# Shaping a Minibinder Against Bacterial Thioredoxin

The target was a bacterial thioredoxin, a small protein that reduces disulfide bonds in other proteins.

Target sequence: MSNATNSEKLIILTDATFQKTISKGVTLVDFWAPWCTPCKIQGPIVSEVAEAIGDKASICKLDVDQNKKIASKLKIRSIPTIIIFKDGEPVKQFIGVKTKAVLLKSVLALTN

The site consisted mostly of loops, carrying Trp35 and Cys36, the stretch from Ile76 to Pro80, and Gly96 to Lys98. Pro38, in a helix, and Ile95, in a strand, also contributed. The binder, a 70-residue miniprotein, faced this surface with its first helix and part of its second.

Starting binder: SYIYFSPELQELFEEMVDKFYQFESHLQWFLHHFRKNGGSASRIDAEDVLEALQEFPEARARFIEKFRQQ

All structures and outcomes here were computed from models of the interface, not measured. Each trial mutated the best binder so far, called the parent, and was compared with it.

## Trial 1: H32M

Binder His32, in helix 1, lay against target Trp35 and hydrogen-bonded to it. With methionine there, predicted affinity fell sharply. Met32 still touched the tryptophan but made no hydrogen bond, suggesting that nonpolar contact alone could not replace the histidine's polar ring.

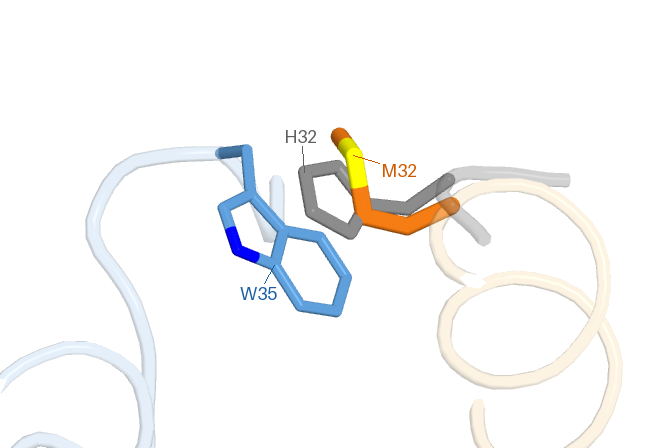
H32M beside target Trp35, with the old side chain in gray, the new one in orange and the target in blue. Here and below, any dashes link polar atoms that lie close in one sampled model; some don't hold up in repeat predictions, and the text doesn't count them.

## Trial 2: S25Q

Binder Ser25, in helix 1, hydrogen-bonded to the target backbone at Ile79 and Pro80. The glutamine variant was strongly disfavored by the calculation and could not be placed reliably on the target. The longer side chain probably lacked room so near the target's backbone.

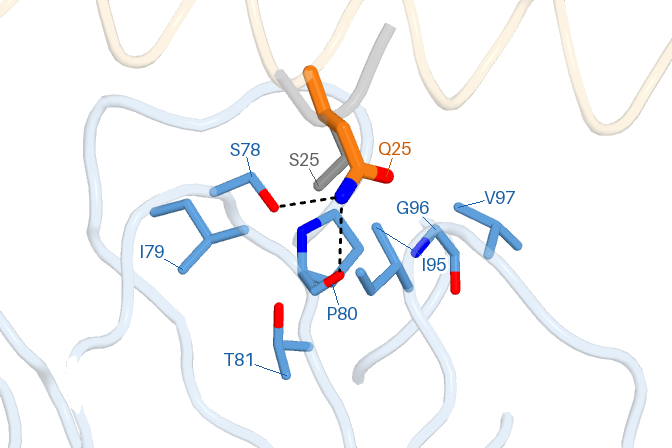
S25Q with target Ser78 to Thr81 and Ile95 to Val97.

## Trial 3: S25A

The same serine became alanine, removing the hydroxyl that had reached the target backbone. Predicted affinity rose, and this design became the parent. Ala25 rested against target Ile79, and their backbones formed a hydrogen bond. A methyl group may have fitted the confined space without the cost of burying a polar group.

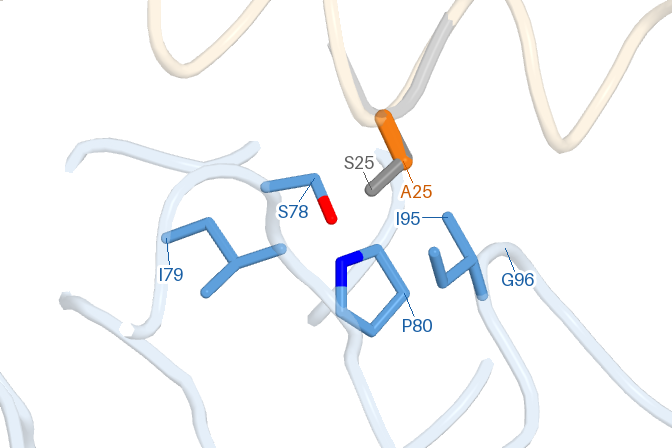
S25A with target Ser78 to Pro80, Ile95 and Gly96.

## Trial 4: S1Q

Ser1, at the binder's N-terminus, had no lasting contact with the target. Glutamine left predicted affinity essentially unchanged, and the parent was kept. The new residue also stayed clear of the interface.

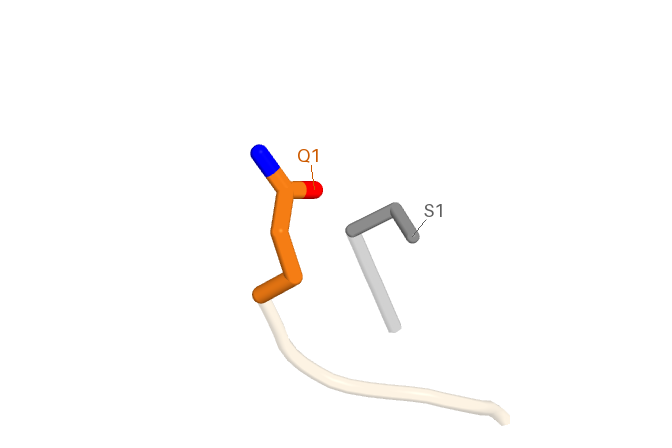
S1Q, with no target residue near enough to draw.

## Trial 5: L9A

Binder Leu9 sat in helix 1, away from the target. The alanine variant was level with the parent by the score and was not adopted. Ala9 made no persistent target contact either.

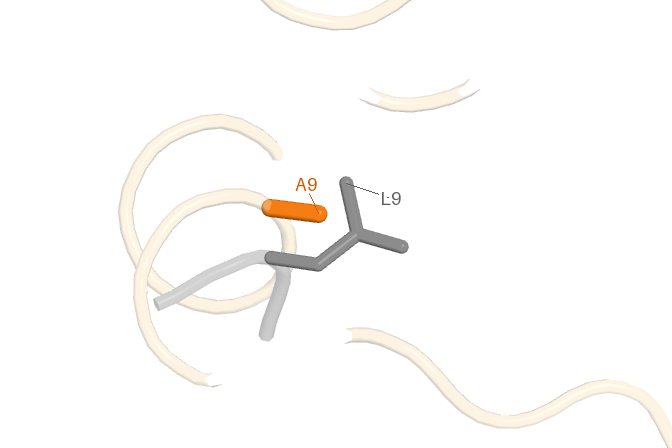
L9A, with no target residue in range.

## Trial 6: Y21F

Binder Tyr21, in helix 1, covered target Gly96 and Val97. Phenylalanine was predicted to bind about equally well, so tyrosine stayed. Phe21 touched the same residues, implying that the hydroxyl added little.

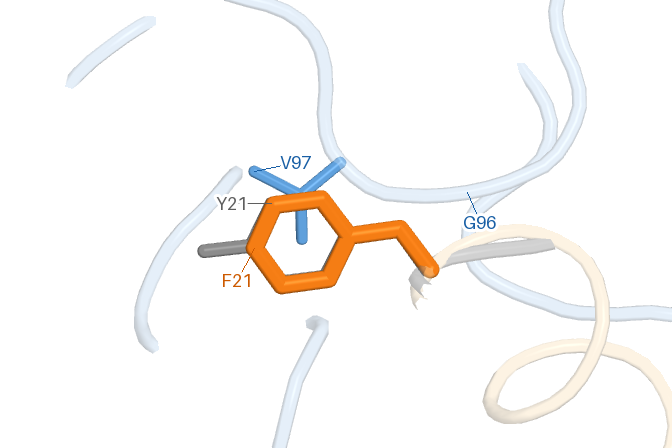
Y21F with target Gly96 and Val97.

## Trial 7: D18E, E24Y, W29I, I44V

In the parent, Asp18 grazed target Lys98, Glu24 touched Pro38, and Ile44 met Arg77. Binder Trp29 spanned target Trp35 and Ile76 to Ile79. The variant was predicted to bind far worse, and its placement was uncertain. Losing the broad indole ring of Trp29 was a plausible cause, although no mutation was tested alone.

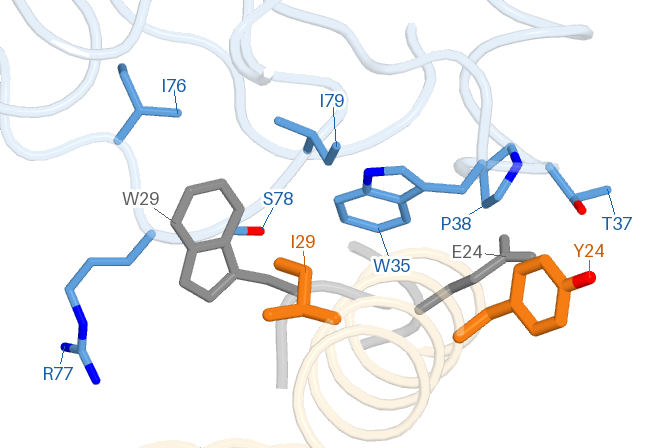
W29I and E24Y with target Trp35, Thr37, Pro38 and Ile76 to Ile79.

## Trial 8: L12A, Q28T, I44Q, E51R

Binder Gln28, in helix 1, hydrogen-bonded to the backbone of target Thr37 and touched Pro38. Ile44, in helix 2, lay against target Arg77, while Leu12 and Glu51 were outside the interface. The combination was favored by the calculation, and all four mutations were carried forward.

Thr28 settled against target Trp35 and Cys36, Gln44 kept the Arg77 contact, and Ala12 and Arg51 remained off the interface. The Thr37 hydrogen bond was lost, as was the backbone bond between binder Ala25 and target Ile79. Compact threonine may have fitted well beside the tryptophan, but the gain could not be assigned to one mutation.

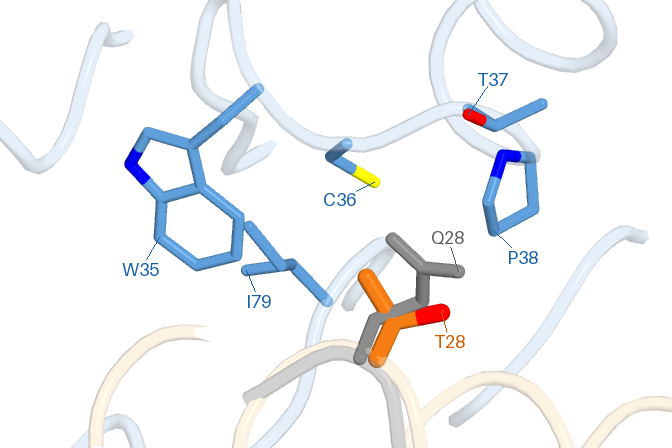
Q28T with target Trp35 to Pro38 and Ile79.

## Trial 9: Y21M

Binder Tyr21, still over target Gly96 and Val97, was replaced with methionine. Predicted affinity hardly moved, and the parent stood. Met21 retained only the Gly96 contact, so an aromatic ring appeared dispensable here.

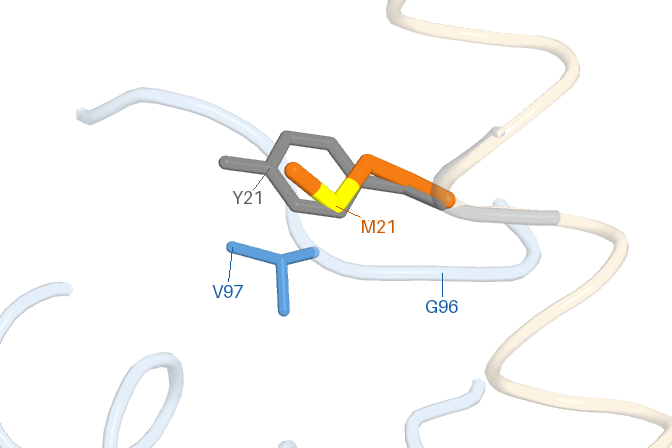
Y21M with target Gly96 and Val97.

## Trial 10: D18E, Q22H, A25G, Q44G

The parent's Asp18 formed a salt bridge with target Lys98, and its Gln44 leaned on Arg77. Gln22 lightly touched target Ile95 and Gly96, while Ala25 skimmed those residues and Ser78 to Pro80. The variant was far inferior by the score.

Glu18 kept the salt bridge, and His22 met target Ile95. Backbone hydrogen bonds appeared from Gly25 and His26 to target Ser78, and from Gly44 to Arg77. These contacts did not explain the drop. Glycine tends to destabilize helices, and placing one in each may have outweighed the new bonds.

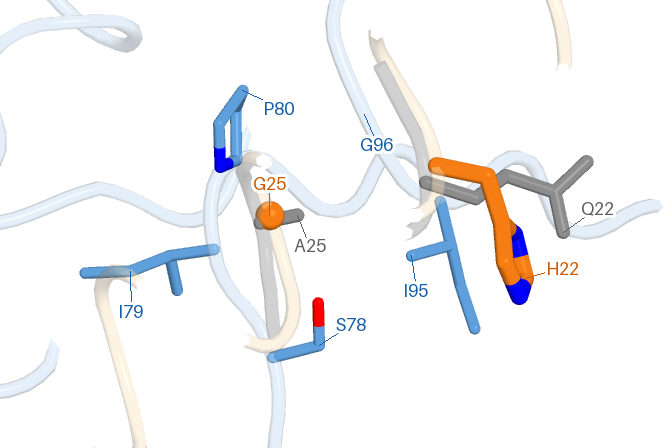
A25G and Q22H with target Ser78 to Pro80, Ile95 and Gly96.

## Trial 11: Y21F

Phenylalanine was tried again in the newer parent, where Tyr21 contacted target Gly96 and Val97. The calculation showed no real preference, and tyrosine remained. The ring once more preserved both contacts without a hydroxyl.

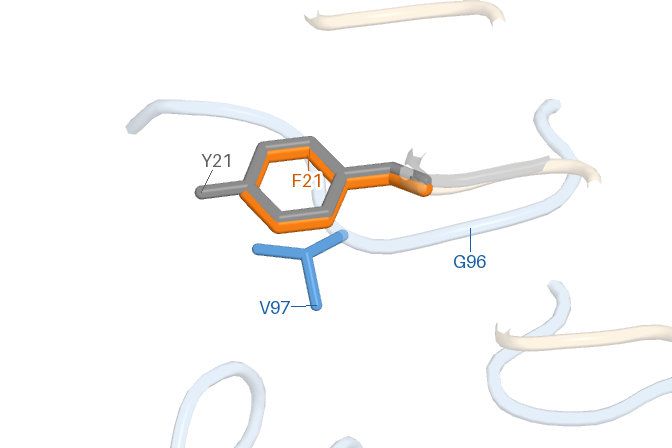
Y21F beside target Gly96 and Val97.

## Trial 12: Y21I, E24L, T28K, H32I

These helix 1 mutations replaced Tyr21 over target Gly96 and Val97, Glu24 beside Pro38, Thr28 against Trp35 and Cys36, and His32, hydrogen-bonded to Trp35. Predicted affinity fell steeply, and no dependable binding arrangement emerged. Isoleucine could not supply the histidine's hydrogen bond, echoing trial 1, and lysine may have crowded position 28. Their separate effects were unresolved.

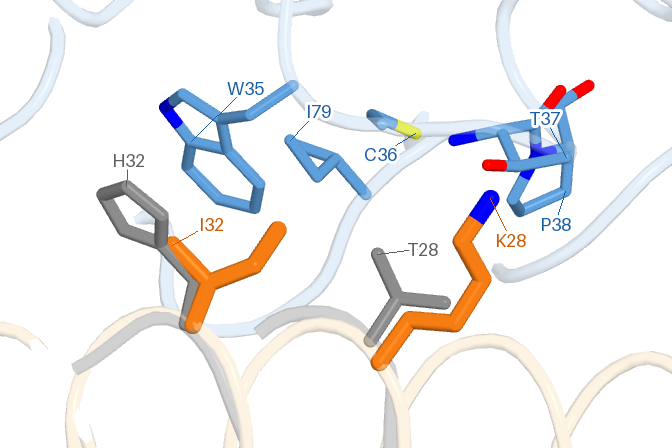
T28K and H32I, laid onto the parent's pose, with target Trp35 to Pro38 and Ile79.

## Trial 13: A25S, H26Y, T28Q, Q44R

Binder Ala25, near target Ile79, and Thr28, against Trp35 and Cys36, reverted to their starting residues. His26, touching target Ser78 and Ile95, and Gln44, touching Arg77, changed too. This design was predicted to bind worse.

Ser25 and Gln28 regained their hydrogen bonds to the target backbone, and Tyr26 kept the histidine's contacts. Arg44 made a backbone hydrogen bond with target Arg77 but brought a positive charge close to it. Repulsion may have contributed, as may undoing S25A, which had helped on its own.

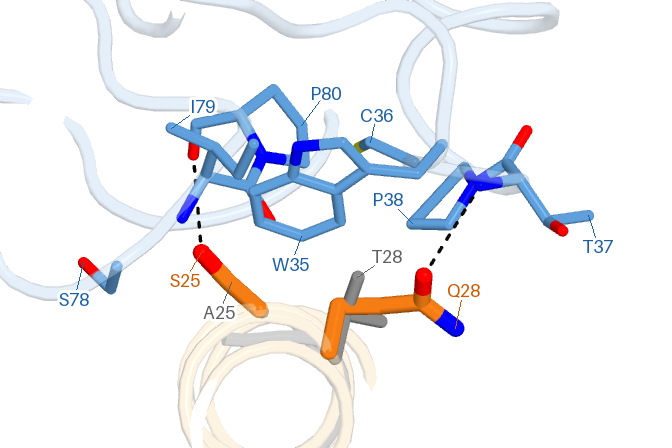
A25S and T28Q with target Trp35 to Pro38 and Ser78 to Pro80.

## Trial 14: Y21M, Q22F, A25Q, H26T

Binder Tyr21 and Gln22 faced the target's Ile95 to Val97 segment, Ala25 sat near Ile79, and His26 touched Ser78 and Ile95. The calculation heavily disfavored the variant and gave no trustworthy placement. Gln25 was the leading suspect, having produced the same result alone in trial 2, whereas Met21 alone had been tolerated.

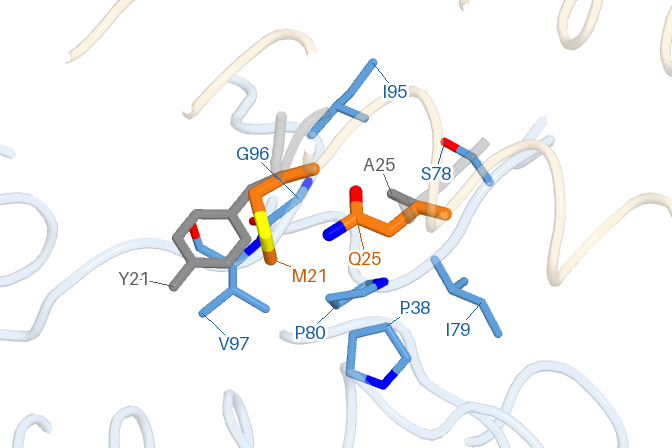
A25Q and Y21M with target Pro38, Ser78 to Pro80 and Ile95 to Val97.

## Trial 15: Q22M, T28D, H33M, D45T

Binder Thr28 and His33 both touched target Trp35, Asp45 formed a salt bridge with Arg77, and Gln22 brushed Ile95. Predicted affinity dropped greatly.

Asp28 only grazed the Trp35 loop, Met33 lost steady contact, and Thr45 gave up the salt bridge. Met22 reached target Ile95, and binder Trp29 gained a hydrogen bond to the Arg77 backbone, but these apparently could not offset the losses.

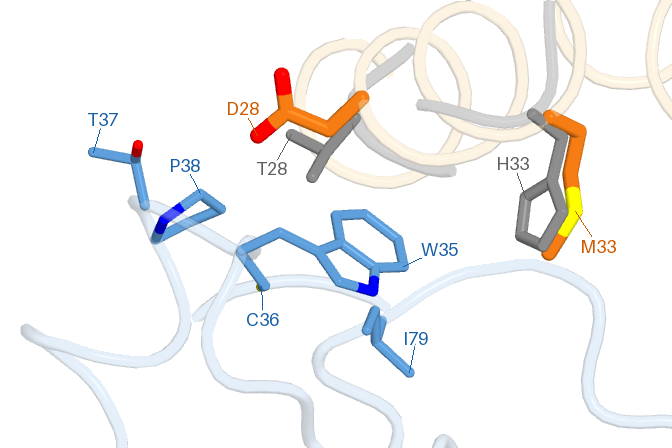
T28D and H33M with target Trp35 to Pro38 and Ile79.

## Trial 16: Q22I

Binder Gln22, in helix 1, made only glancing contact with target Ile95 and Gly96. Isoleucine was comparable by the score and was not retained. It sat more firmly against Ile95, so extra nonpolar contact at this edge seemed to offer little.

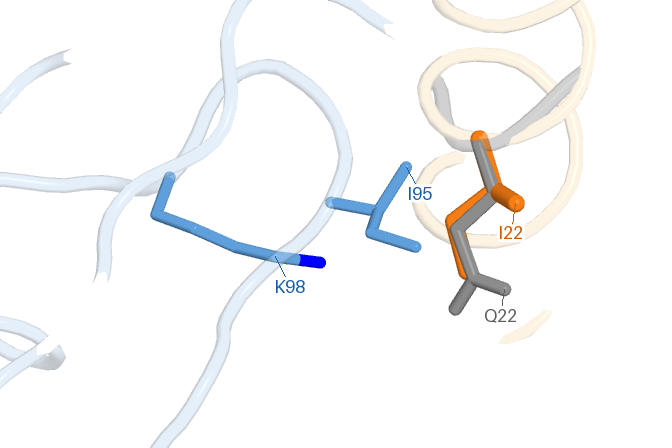
Q22I with target Ile95 and Lys98.

## Trial 17: P57K

Binder Pro57, in helix 2, had no sustained contact with the target. The lysine variant was superior by the score and became the parent. Lys57 also stayed off the interface, so contacts did not account for the gain. Replacing proline, which cannot donate a backbone hydrogen bond, may have steadied the helix.

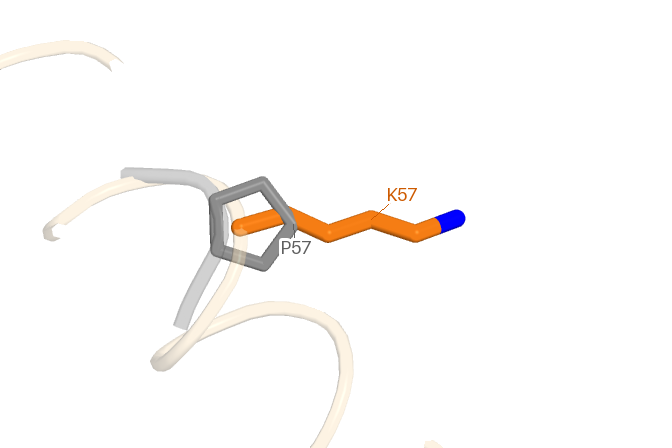
P57K, with no target residue close enough to show.

## Trial 18: Q22R, A25L, T28N, D48S

In the parent, Gln22 skirted target Ile95, Gly96 and Lys98, and Ala25 touched Ile79. Thr28 met target Trp35, Cys36 and Pro38, while Asp48 formed a salt bridge with Arg77. The variant was predicted to bind much worse.

Arg22 brought positive charge near target Lys98, Leu25 contacted Pro80 and Ile95, Asn28 scarcely reached Trp35, and Ser48 touched Arg77 without a salt bridge. Binder His26 and Trp29 gained contacts, but Asp18 lost its salt bridge, Tyr21 left target Val97, and Glu24 left Pro38. Bulky leucine may have shifted the helix, though its effect was not isolated.

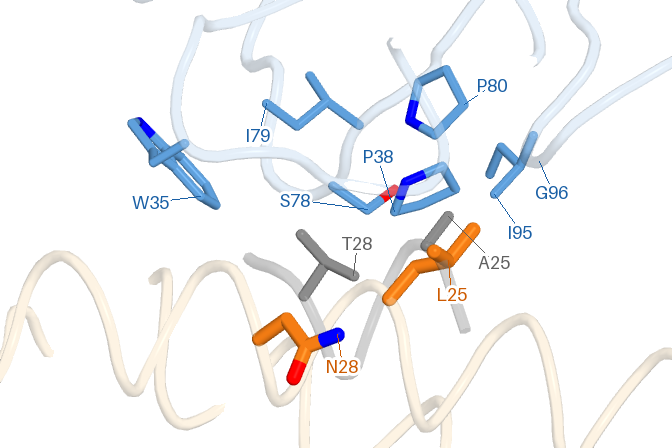
A25L and T28N with target Trp35, Pro38, Ser78 to Pro80, Ile95 and Gly96.

## The final design

The best design came from trial 17 and carried L12A, S25A, Q28T, I44Q, E51R and P57K. Its interface was modelled with confidence, and its predicted affinity was far above that of the starting binder.

Final binder: SYIYFSPELQEAFEEMVDKFYQFEAHLTWFLHHFRKNGGSASRQDAEDVLRALQEFKEARARFIEKFRQQ

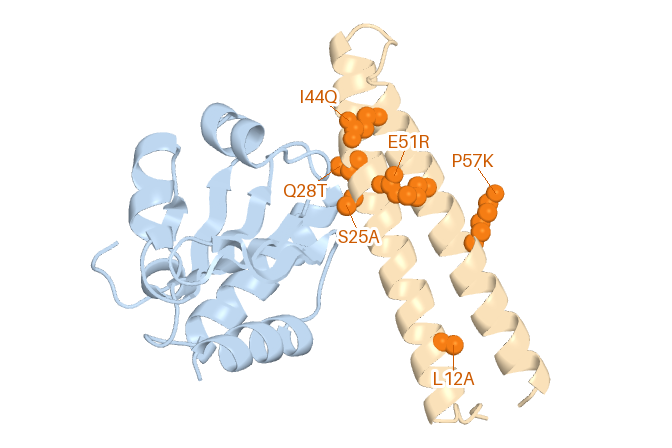
The final complex, with the target in pale blue, the binder in pale orange and the mutated side chains as orange spheres.

## What the target asks of a binder

The predictions favored a small, nonpolar alanine at binder position 25, against target Ile79, and a hydrogen-bonding histidine at position 32, beside target Trp35. Single mutations supported both choices. Evidence from combined mutations also pointed to a broad aromatic ring at position 29, compact threonine at 28 and histidine at 33, all gathered around Trp35.

The target's positive charges were best met by acidic residues, with binder Asp45 and Asp48 facing Arg77 and Asp18 facing Lys98, although none was tested alone. Binder position 21 accepted tyrosine, phenylalanine or methionine, and position 22 tolerated isoleucine. Away from the interface, lysine was preferred to proline at position 57.

The calculations argued most directly against a long side chain such as glutamine at position 25 and against losing the hydrogen bond at 32. More tentatively, they disfavored glycine in the contacting helices and positive charges near target Arg77 or Lys98.